# A nanobody on the helix and loop of an acyl carrier protein

The surface covered by this nanobody took in one face of a helix near the target's N-terminus, the loop that follows it, and the end of a later helix. The target was an acyl carrier protein from Lentzea. All structures and binding outcomes described here were computed rather than measured.

Target sequence: MTTVPPPASDTVLAAVSESLLELLGLTELHPETELVDSGVLSSLAMVGLIAKLERRFDIRIGKDDLELTNFRTPLAITRLVSAKTAATSAG

Starting nanobody: QVQLVESGGGLVQAGGSLRLSCAASGFTGNIISSAWYRQAPGKEREWVAAINKSGSSTRYADSVKGRFTISRDNAKNTVYLQMNSLKPEDTAVYYCNVLELTPSGYLRGYWGQGTQVTVSA

Structure prediction before any mutation:
Amino acid sequence: MTTVPPPASDTVLAAVSESLLELLGLTELHPETELVDSGVLSSLAMVGLIAKLERRFDIRIGKDDLELTNFRTPLAITRLVSAKTAATSAG
Amino acid sequence: QVQLVESGGGLVQAGGSLRLSCAASGFTGNIISSAWYRQAPGKEREWVAAINKSGSSTRYADSVKGRFTISRDNAKNTVYLQMNSLKPEDTAVYYCNVLELTPSGYLRGYWGQGTQVTVSA
């Protein structure tokens, strides 16, 4: 049994999901909802999402992060953000 | 019915402290995260702090780090925001936000009605 606390992904998933709900005007969202191929997350909405996430988490989402696999689902976005916040707040 | 009830807001002088509470009831799924947001007049609602279900992980906006502390009491199903060293720019309506993972696998966001915090110079 490990005593290491769970990763911060639950709080990150919650913040990412709330950002998506707000941006897209939705009341609920499945963590594995296909966002890109379905057309739910347009190119313009993606720009807005990135700006919101960068501000909210104090991170930078650069050109190398803009692979569609990173934005395919709320969980994928959460993994990207979690990786970015883990690198900047080791504490 | 799902309910989130904030309390603890009020008027306080700069440098003072307040403790906000958010009591949650009526959830059938798992609360995976609880958070505080605030909205000042004429501004967008901004994220302030978040805590995971176990209480093992907390996150804060840069503007409140070192002054605000989020915590939870799972026995009371309540989340707290301890606000110290308050500044006039902390004046806002503070909202409790809960993200639930339903038994069917959906994420739903819930908001309280808000509690006013006013910090006078």
């Amino acid at each position: 049994m490990t005593t290491v606390p769970p990763p911060a992904s639950d709080t990150v998933l919650a913040a990412v999901s709330e950002s998506l709900l707000e941006l897209l005007g939705l009341t609920e969202l499945h963590p594995e909802t296909e966002l890109v191929d379905s057309g739910v997350l347009s190119s313009l909405a993606m720009v807005g999402l990135i700006a919101k996430l960068e501000r909210r988490f104090d991170i930078r989402i650069g050109k190398d992060d803009l692979e569609l696999t990173n934005f395919r689902t709320p969980l994928a976005i959460t993994r990207l953000v979690s990786a970015k916040t883990a690198a900047t707040s080791a504490g | 019915q799902v309910q989130l009830v904030e309390s603890g807001g009020g008027l306080v002088q700069a440098g003072g402290s307040l403790r906000l509470s958010c009591a949650a009831s009526g959830f059938t799924g798992n609360i995976i995260s609880s958070a505080w947001y605030r909205q000042a007049p004429g501004k967008e609602r901004e994220w302030v702090a978040a805590i995971n279900k176990s209480g093992s992980s907390t996150r804060y906006a840069d503007s409140v780090k070192g002054r605000f502390t989020i915590s939870r009491d799972n026995a009371k199903n309540t989340v707290y925001l301890q606000m110290n060293s308050l500044k006039p720019e902390d004046t806002a309506v503070y909202y409790c936000n809960v993200l639930e993972l339903t038994p069917s696998g959906y994420l739903r966001g819930y908001w309280g009605q808000g509690t006013q915090v006013t910090v006078s110079a």

Residues are numbered sequentially along each chain, not by an antibody scheme. At the outset, the binder's CDR3 lay against target residues L13, A14 and S17 on the helix and E28 to P31 on the loop. CDR1 and CDR2 reached L13, T11 and F57, while the framework met E18, R55 and R56. Each candidate was made by editing the incumbent, the best design so far, and was compared with it.

## CDR3 and CDR1 around the first helix

The first candidate, L101V in CDR3, was predicted to be inconsequential for binding. Neither leucine nor the shorter valine made lasting contact with the target, so there was apparently little to lose. The starting design remained the incumbent.

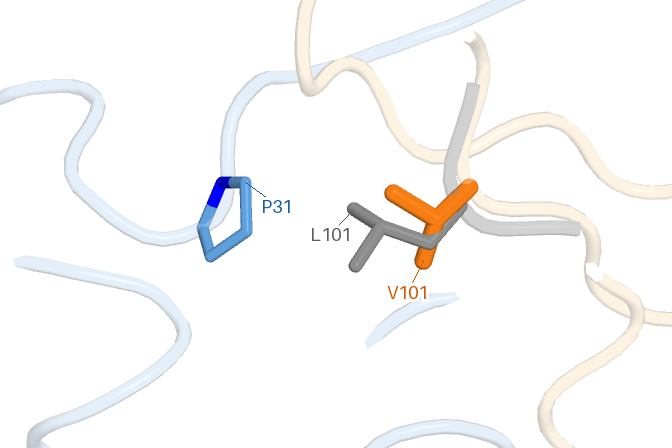
L101V near target P31, with the old side chain in gray, the new one in orange and target residues in blue. In every panel, a dashed line is a polar contact in that particular model; the text goes by what most predictions agree on, which may be fewer bonds.

With I32L in CDR1, binding was expected to increase. Isoleucine had rested on target L13 alone, whereas leucine also reached D10 and A14. Moving the branch one carbon farther from the backbone probably let the same bulk spread better over the helix. L32 was carried forward.

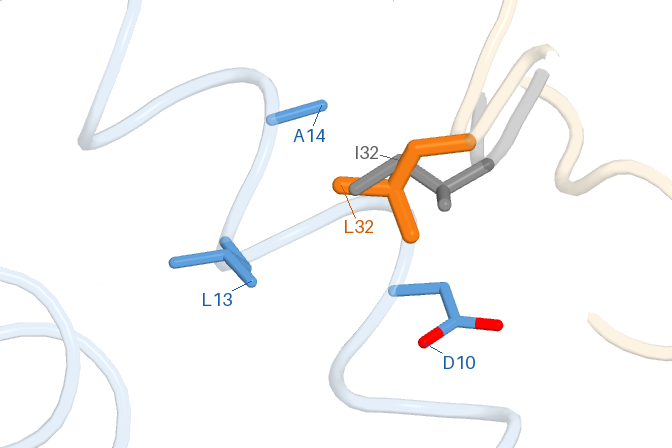
I32L beside target D10, L13 and A14.

The predicted effect of S57I/L107R, in CDR2 and CDR3, was severely detrimental, and no reliable model of the complex emerged. Binder S57 had hydrogen-bonded to target T11, which an isoleucine side chain cannot do. L107 had covered target L13 and P31, a nonpolar patch that would poorly accommodate a charge. Either edit could have been responsible, and both were discarded.

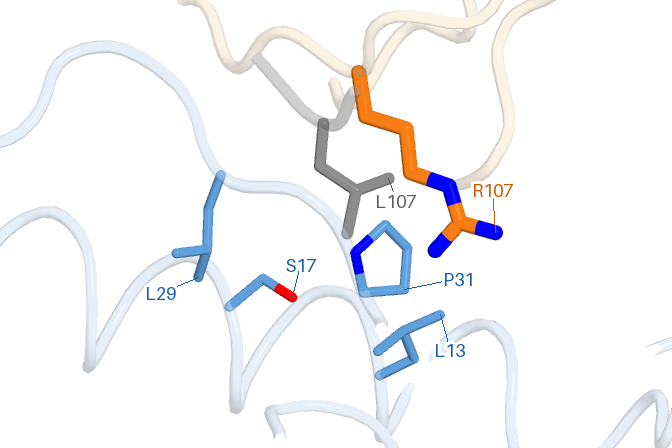
L107R with target L13, S17, L29 and P31, the variant laid onto the earlier pose.

With S33Y/L107Y, in CDR1 and CDR3, the modelled hold on the target tightened. Serine 33 had only grazed the helix, but tyrosine lay across target A14, A15 and E18. Y107 kept leucine's contacts, including a backbone hydrogen bond to target L29, and added A14 and S17. Alanines leave shallow stretches on a helix, which flat rings plausibly covered well.

Elsewhere, binder Y37 gained a hydrogen bond to target E18 and contact with E22, and binder N52 hydrogen-bonded to T11, while L32 lost its packing. The pair passed into the incumbent together, with their separate contributions unknown.

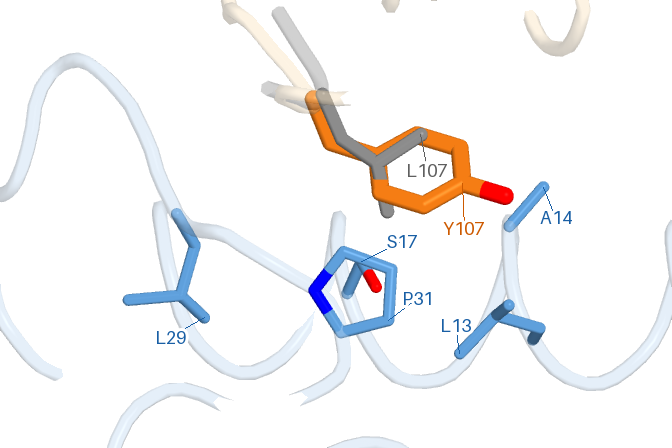
L107Y among target L13, A14, S17, L29 and P31.

When L99F/S104T was applied to CDR3, predicted binding fell steeply, leaving no trustworthy pose. L99 had sat against target A14 and E18, where a rigid ring may have been too bulky. S104 had merely brushed target H30, making it the less obvious suspect, but the edits were not separated. Neither was kept.

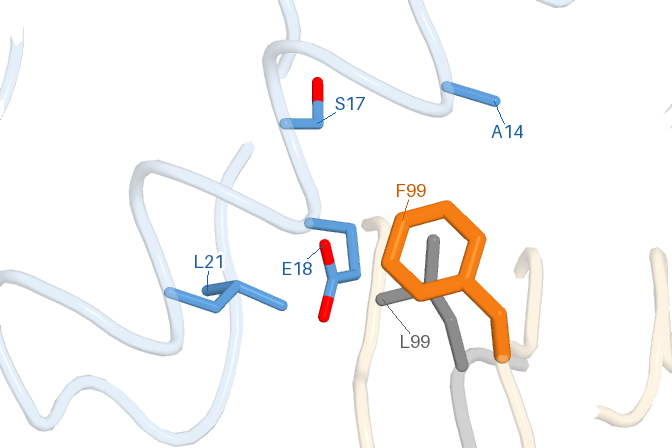
L99F facing target A14, S17, E18 and L21.

## CDR3 along the loop, with its neighbors

The lone CDR3 edit G109N greatly compromised predicted affinity, and the complex could not be placed with confidence. Glycine had formed a backbone hydrogen bond with target T27. Asparagine would bring a polar amide close to target L21, perhaps burying it without a partner. The incumbent kept glycine.

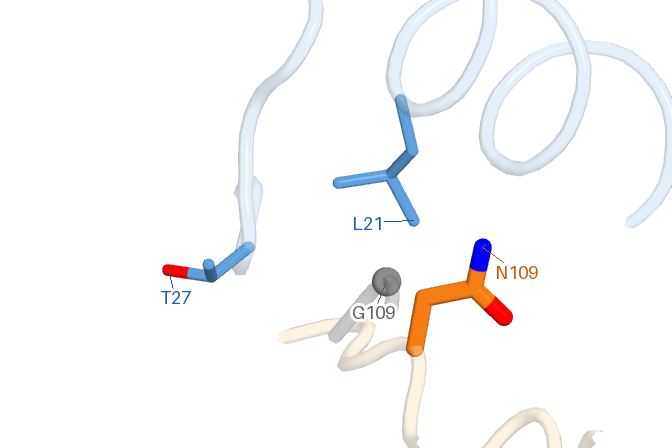
G109N near target L21 and T27.

The computed verdict on Y33N/Y106T, in CDR1 and CDR3, was strongly detrimental, again without a dependable pose. Y33 had covered target A14, A15 and E18, and Y106 had lain along E28, L29 and H30. Small polar side chains probably could not replace those broad surfaces, though which loss mattered more was unclear. Both tyrosines stayed.

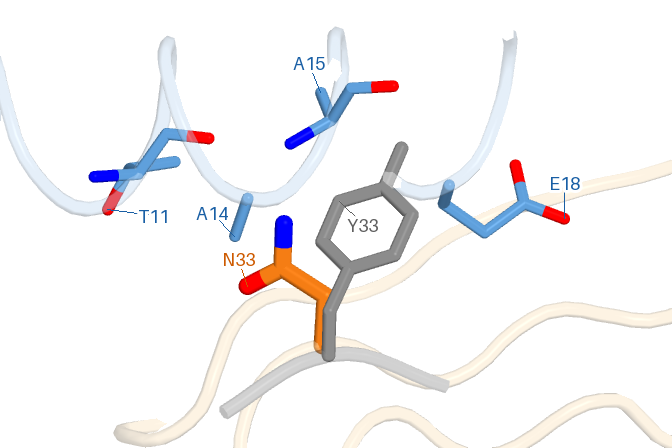
Y33N with target T11, A14, A15 and E18, the variant laid onto the earlier pose.

With R59Q/Y107V, in CDR2 and CDR3, binding was expected to stay level. Arginine 59 had leaned on target F57; glutamine instead packed against R56 and hydrogen-bonded to its backbone. Valine 107 gave up target L13 and A14 but retained S17, P31 and the backbone bond to L29. Either the full ring was dispensable or Q59 compensated for it. The incumbent stood.

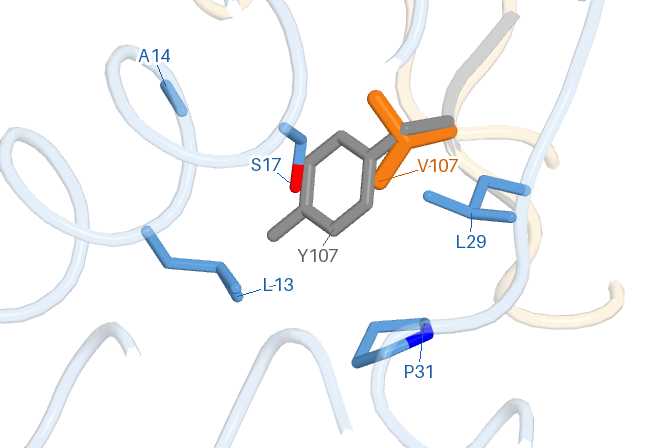
Y107V among target L13, A14, S17, L29 and P31.

The predicted effect of L99I/Y106L, both in CDR3, was very unfavorable, and no credible pose was found. Isoleucine moved the branch of the side chain that had met target A14 and E18. Leucine 106 remained hydrophobic but lacked the flat face that tyrosine had presented to E28, L29 and H30. The pair was dropped.

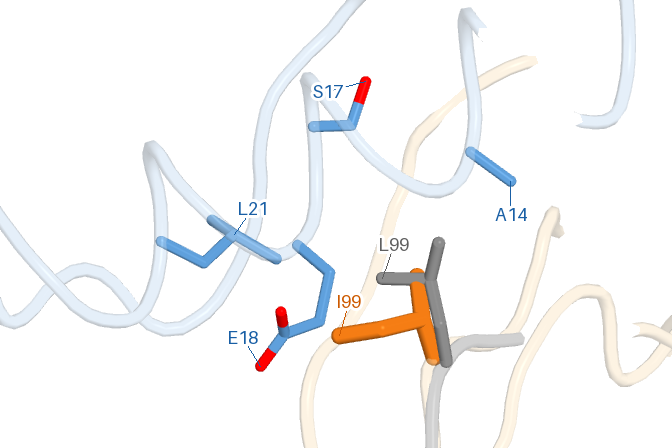
L99I with target A14, S17, E18 and L21, the variant laid onto the earlier pose.

With R59G/L99I, in CDR2 and CDR3, the modelled hold was essentially unchanged, and the incumbent stayed. Glycine gave up arginine's contact with target F57, I99 kept E18 but not A14, and binder N52 lost its hydrogen bond to T11. Position 59 thus seemed to contribute little. Since isoleucine was tolerated here, Y106L became the likelier cause of the preceding result.

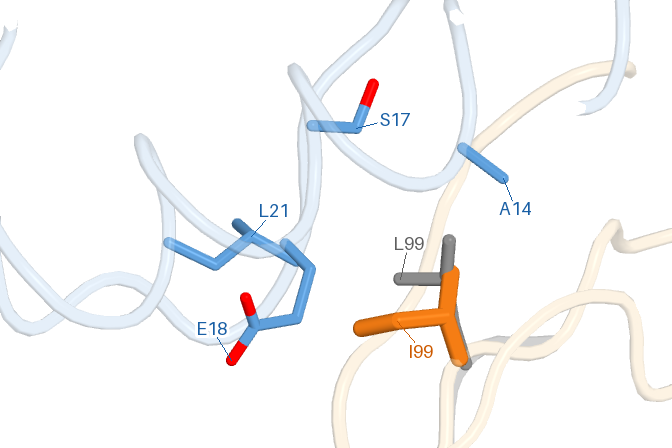
L99I facing target A14, S17, E18 and L21.

When Y106W/G109L was applied to CDR3, predicted binding went up. Tryptophan covered the same target residues as tyrosine, E28, L29 and H30, with a larger ring. Leucine preserved the backbone bond to T27 and added packing on target L21 and E22. A nonpolar side chain plausibly suited L21 as asparagine had not, although the gain could not be assigned to one edit.

Binder N97 also acquired a hydrogen bond to target E18, while L99 lost its packing on E18 and R108 its packing on E28. Both edits entered the incumbent.

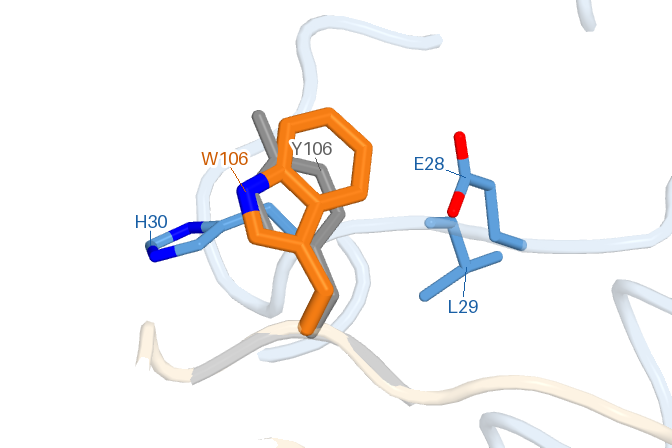
Y106W along target E28, L29 and H30.

## The glutamate face of the helix

Y33F/L109M, in CDR1 and CDR3, sharply reduced predicted affinity despite its conservative chemistry. Without the hydroxyl, residue 33 retained target A15 and E18 but lost A14. Methionine kept leucine's contacts and added E18, and binder R108 regained packing on E28. Farther off, binder Y37 lost a hydrogen bond to target R56, and R59 left target F57. These modest shifts did not readily explain so large a fall. The pair was rejected.

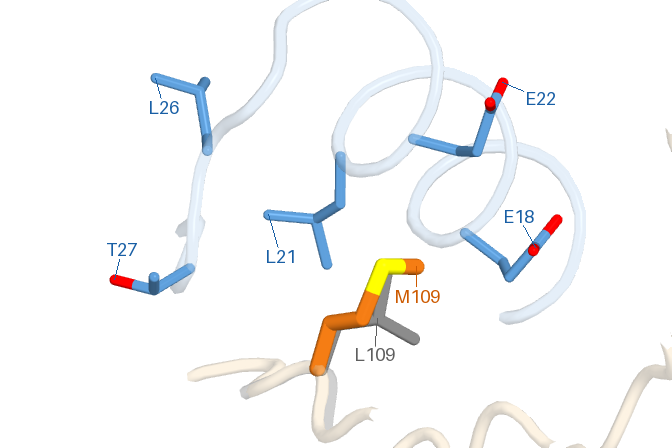
L109M among target E18, L21, E22, L26 and T27.

A35H/S104T, in CDR1 and CDR3, was predicted to be highly detrimental. Alanine had scarcely reached target E18; histidine packed on it and formed a hydrogen bond, while T104, like serine, only skimmed H30. The pose shifted, however. Binder L99, Y107 and R108 picked up contacts, but Y37 lost its hydrogen bond to E18 and its packing on E18 and E22. Histidine may have displaced a better partner for the glutamate, though T104 could not be cleared. Neither edit was retained.

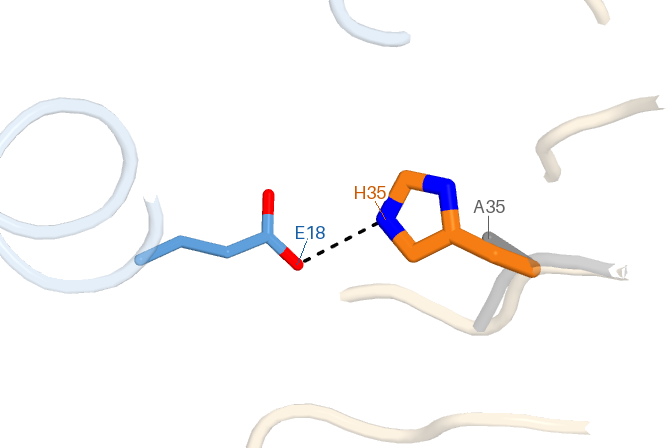
A35H at target E18, with the old binder laid onto the new pose.

With L109W alone in CDR3, binding was expected to decrease greatly, and no convincing pose remained. Leucine had fitted against target L21 and E22 while its backbone bonded to T27. The indole was probably too large for that space, suggesting that size mattered as well as hydrophobicity. L109 stayed.

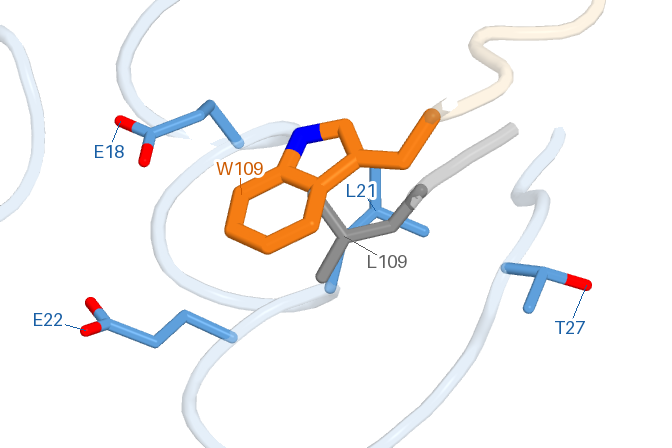
L109W near target E18, L21, E22 and T27.

## The CDR3 tip and the start of the helix

The predicted effect of S104Q in CDR3 was neutral. Serine's glancing contact with target H30 disappeared, and glutamine found no stable partner, although binder R108 packed on E28 again. The position appeared to face mostly solvent, and the incumbent was left as it was.

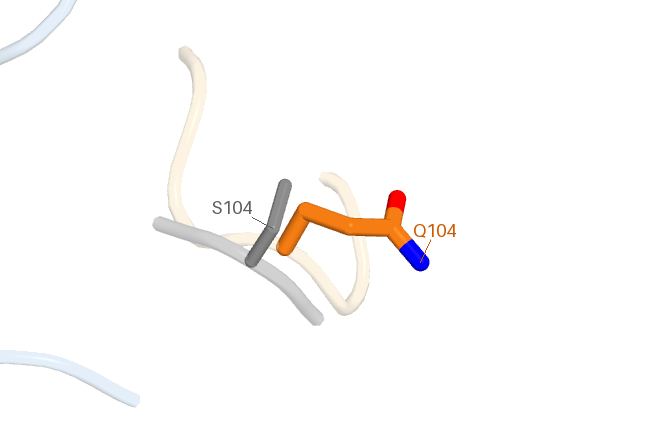
S104Q, with no target residue close enough to be drawn.

With N52W/Y107P, in CDR2 and CDR3, the modelled hold loosened greatly and the pose moved. Asparagine had touched target T11; tryptophan packed on T11, A15 and F57 and hydrogen-bonded to the T11 backbone. Proline kept target S17 and P31 but lost L13 and the backbone bond to L29. Proline has no amide hydrogen to donate, and valine, which preserved that bond, had been tolerated. The missing bond was therefore a plausible cause, though the bulky W52 may also have moved the binder. The pair was set aside.

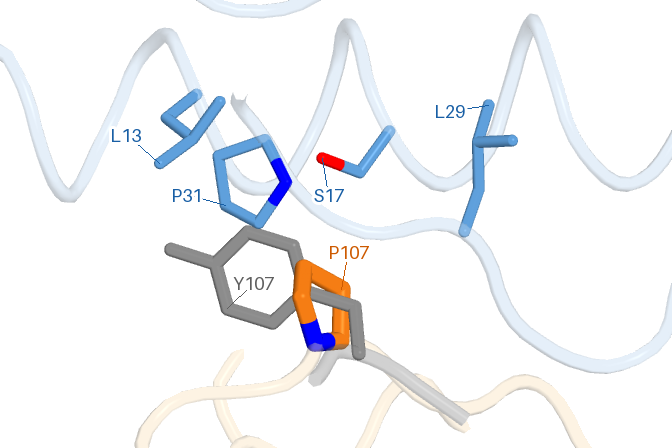
Y107P among target L13, S17, L29 and P31.

When L32A/S57F was applied to CDR1 and CDR2, predicted binding rose. Residue 32 barely reached target A14 either before or after the edit. Binder S57 by then only grazed T11, whereas phenylalanine packed on target P7, T11 and the target's own F57, surfaces well suited to a ring. Binder L99 regained E18 and Y107 added packing on L29, while R59 lost target F57. The new ring was the likelier source of the gain, but was not tested alone. Both edits were kept.

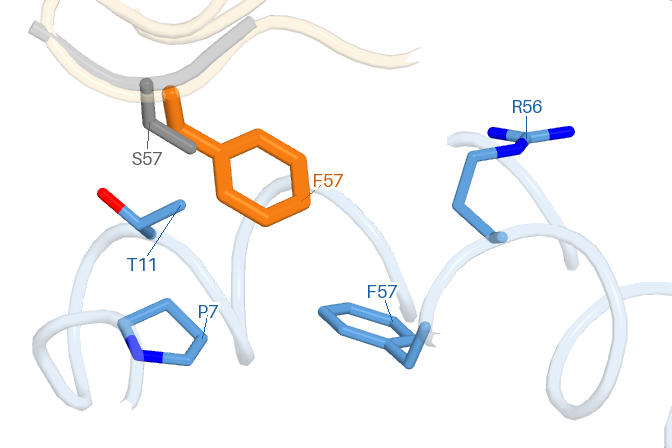
Binder S57F among target P7, T11, R56 and F57.

## The assembled interface

That candidate was the best overall. It carried I32A/S33Y/S57F/Y106W/L107Y/G109L, had a confidently modelled interface, and was predicted to bind far better than the starting nanobody.

Final nanobody: QVQLVESGGGLVQAGGSLRLSCAASGFTGNIAYSAWYRQAPGKEREWVAAINKSGSFTRYADSVKGRFTISRDNAKNTVYLQMNSLKPEDTAVYYCNVLELTPSGWYRLYWGQGTQVTVSA

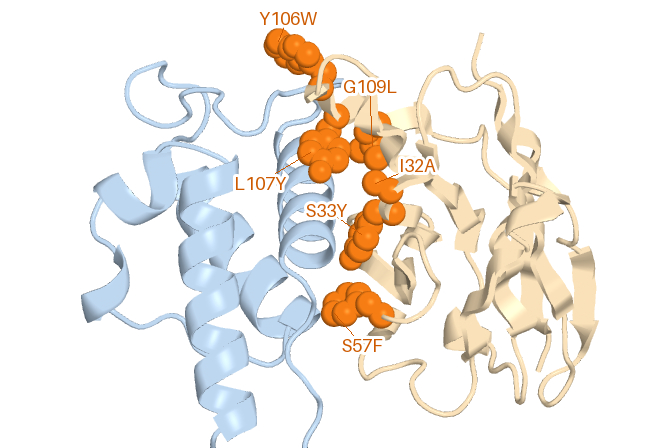
The final complex, with the target in pale blue, the binder in pale orange and side chains that differ from the start as orange spheres.

Along the target's loop, the predictions favored a CDR3 with backbone hydrogen bonds from 107 to L29 and from 109 to T27, and with R108 forming a salt bridge to E28. They favored an aromatic ring at 106 over E28 to H30, an uncharged, largely hydrophobic residue at 107 against P31, and leucine at 109 against L21.

On the helix, they favored tyrosine at 33 across A14 and A15, a medium aliphatic residue at 99, and phenylalanine at 57 over target P7, T11 and F57. Binder N52 hydrogen-bonded to T11, Y37 and N97 hydrogen-bonded to E18, and R45 paired with E22. Framework W47 and W111 rested on target R56 and E22. Binder positions 59 and 101 appeared permissive, and 32 needed little bulk in the final pose.

The clearest things to avoid were asparagine and tryptophan at 109, each predicted to be damaging on its own. Paired edits also argued, less firmly, against removing the ring at 106, replacing Y33, placing arginine or proline at 107, and adding bulk at 35, 52 or 99. Extra contacts were not favored when they came with a shifted pose and the loss of established hydrogen bonds.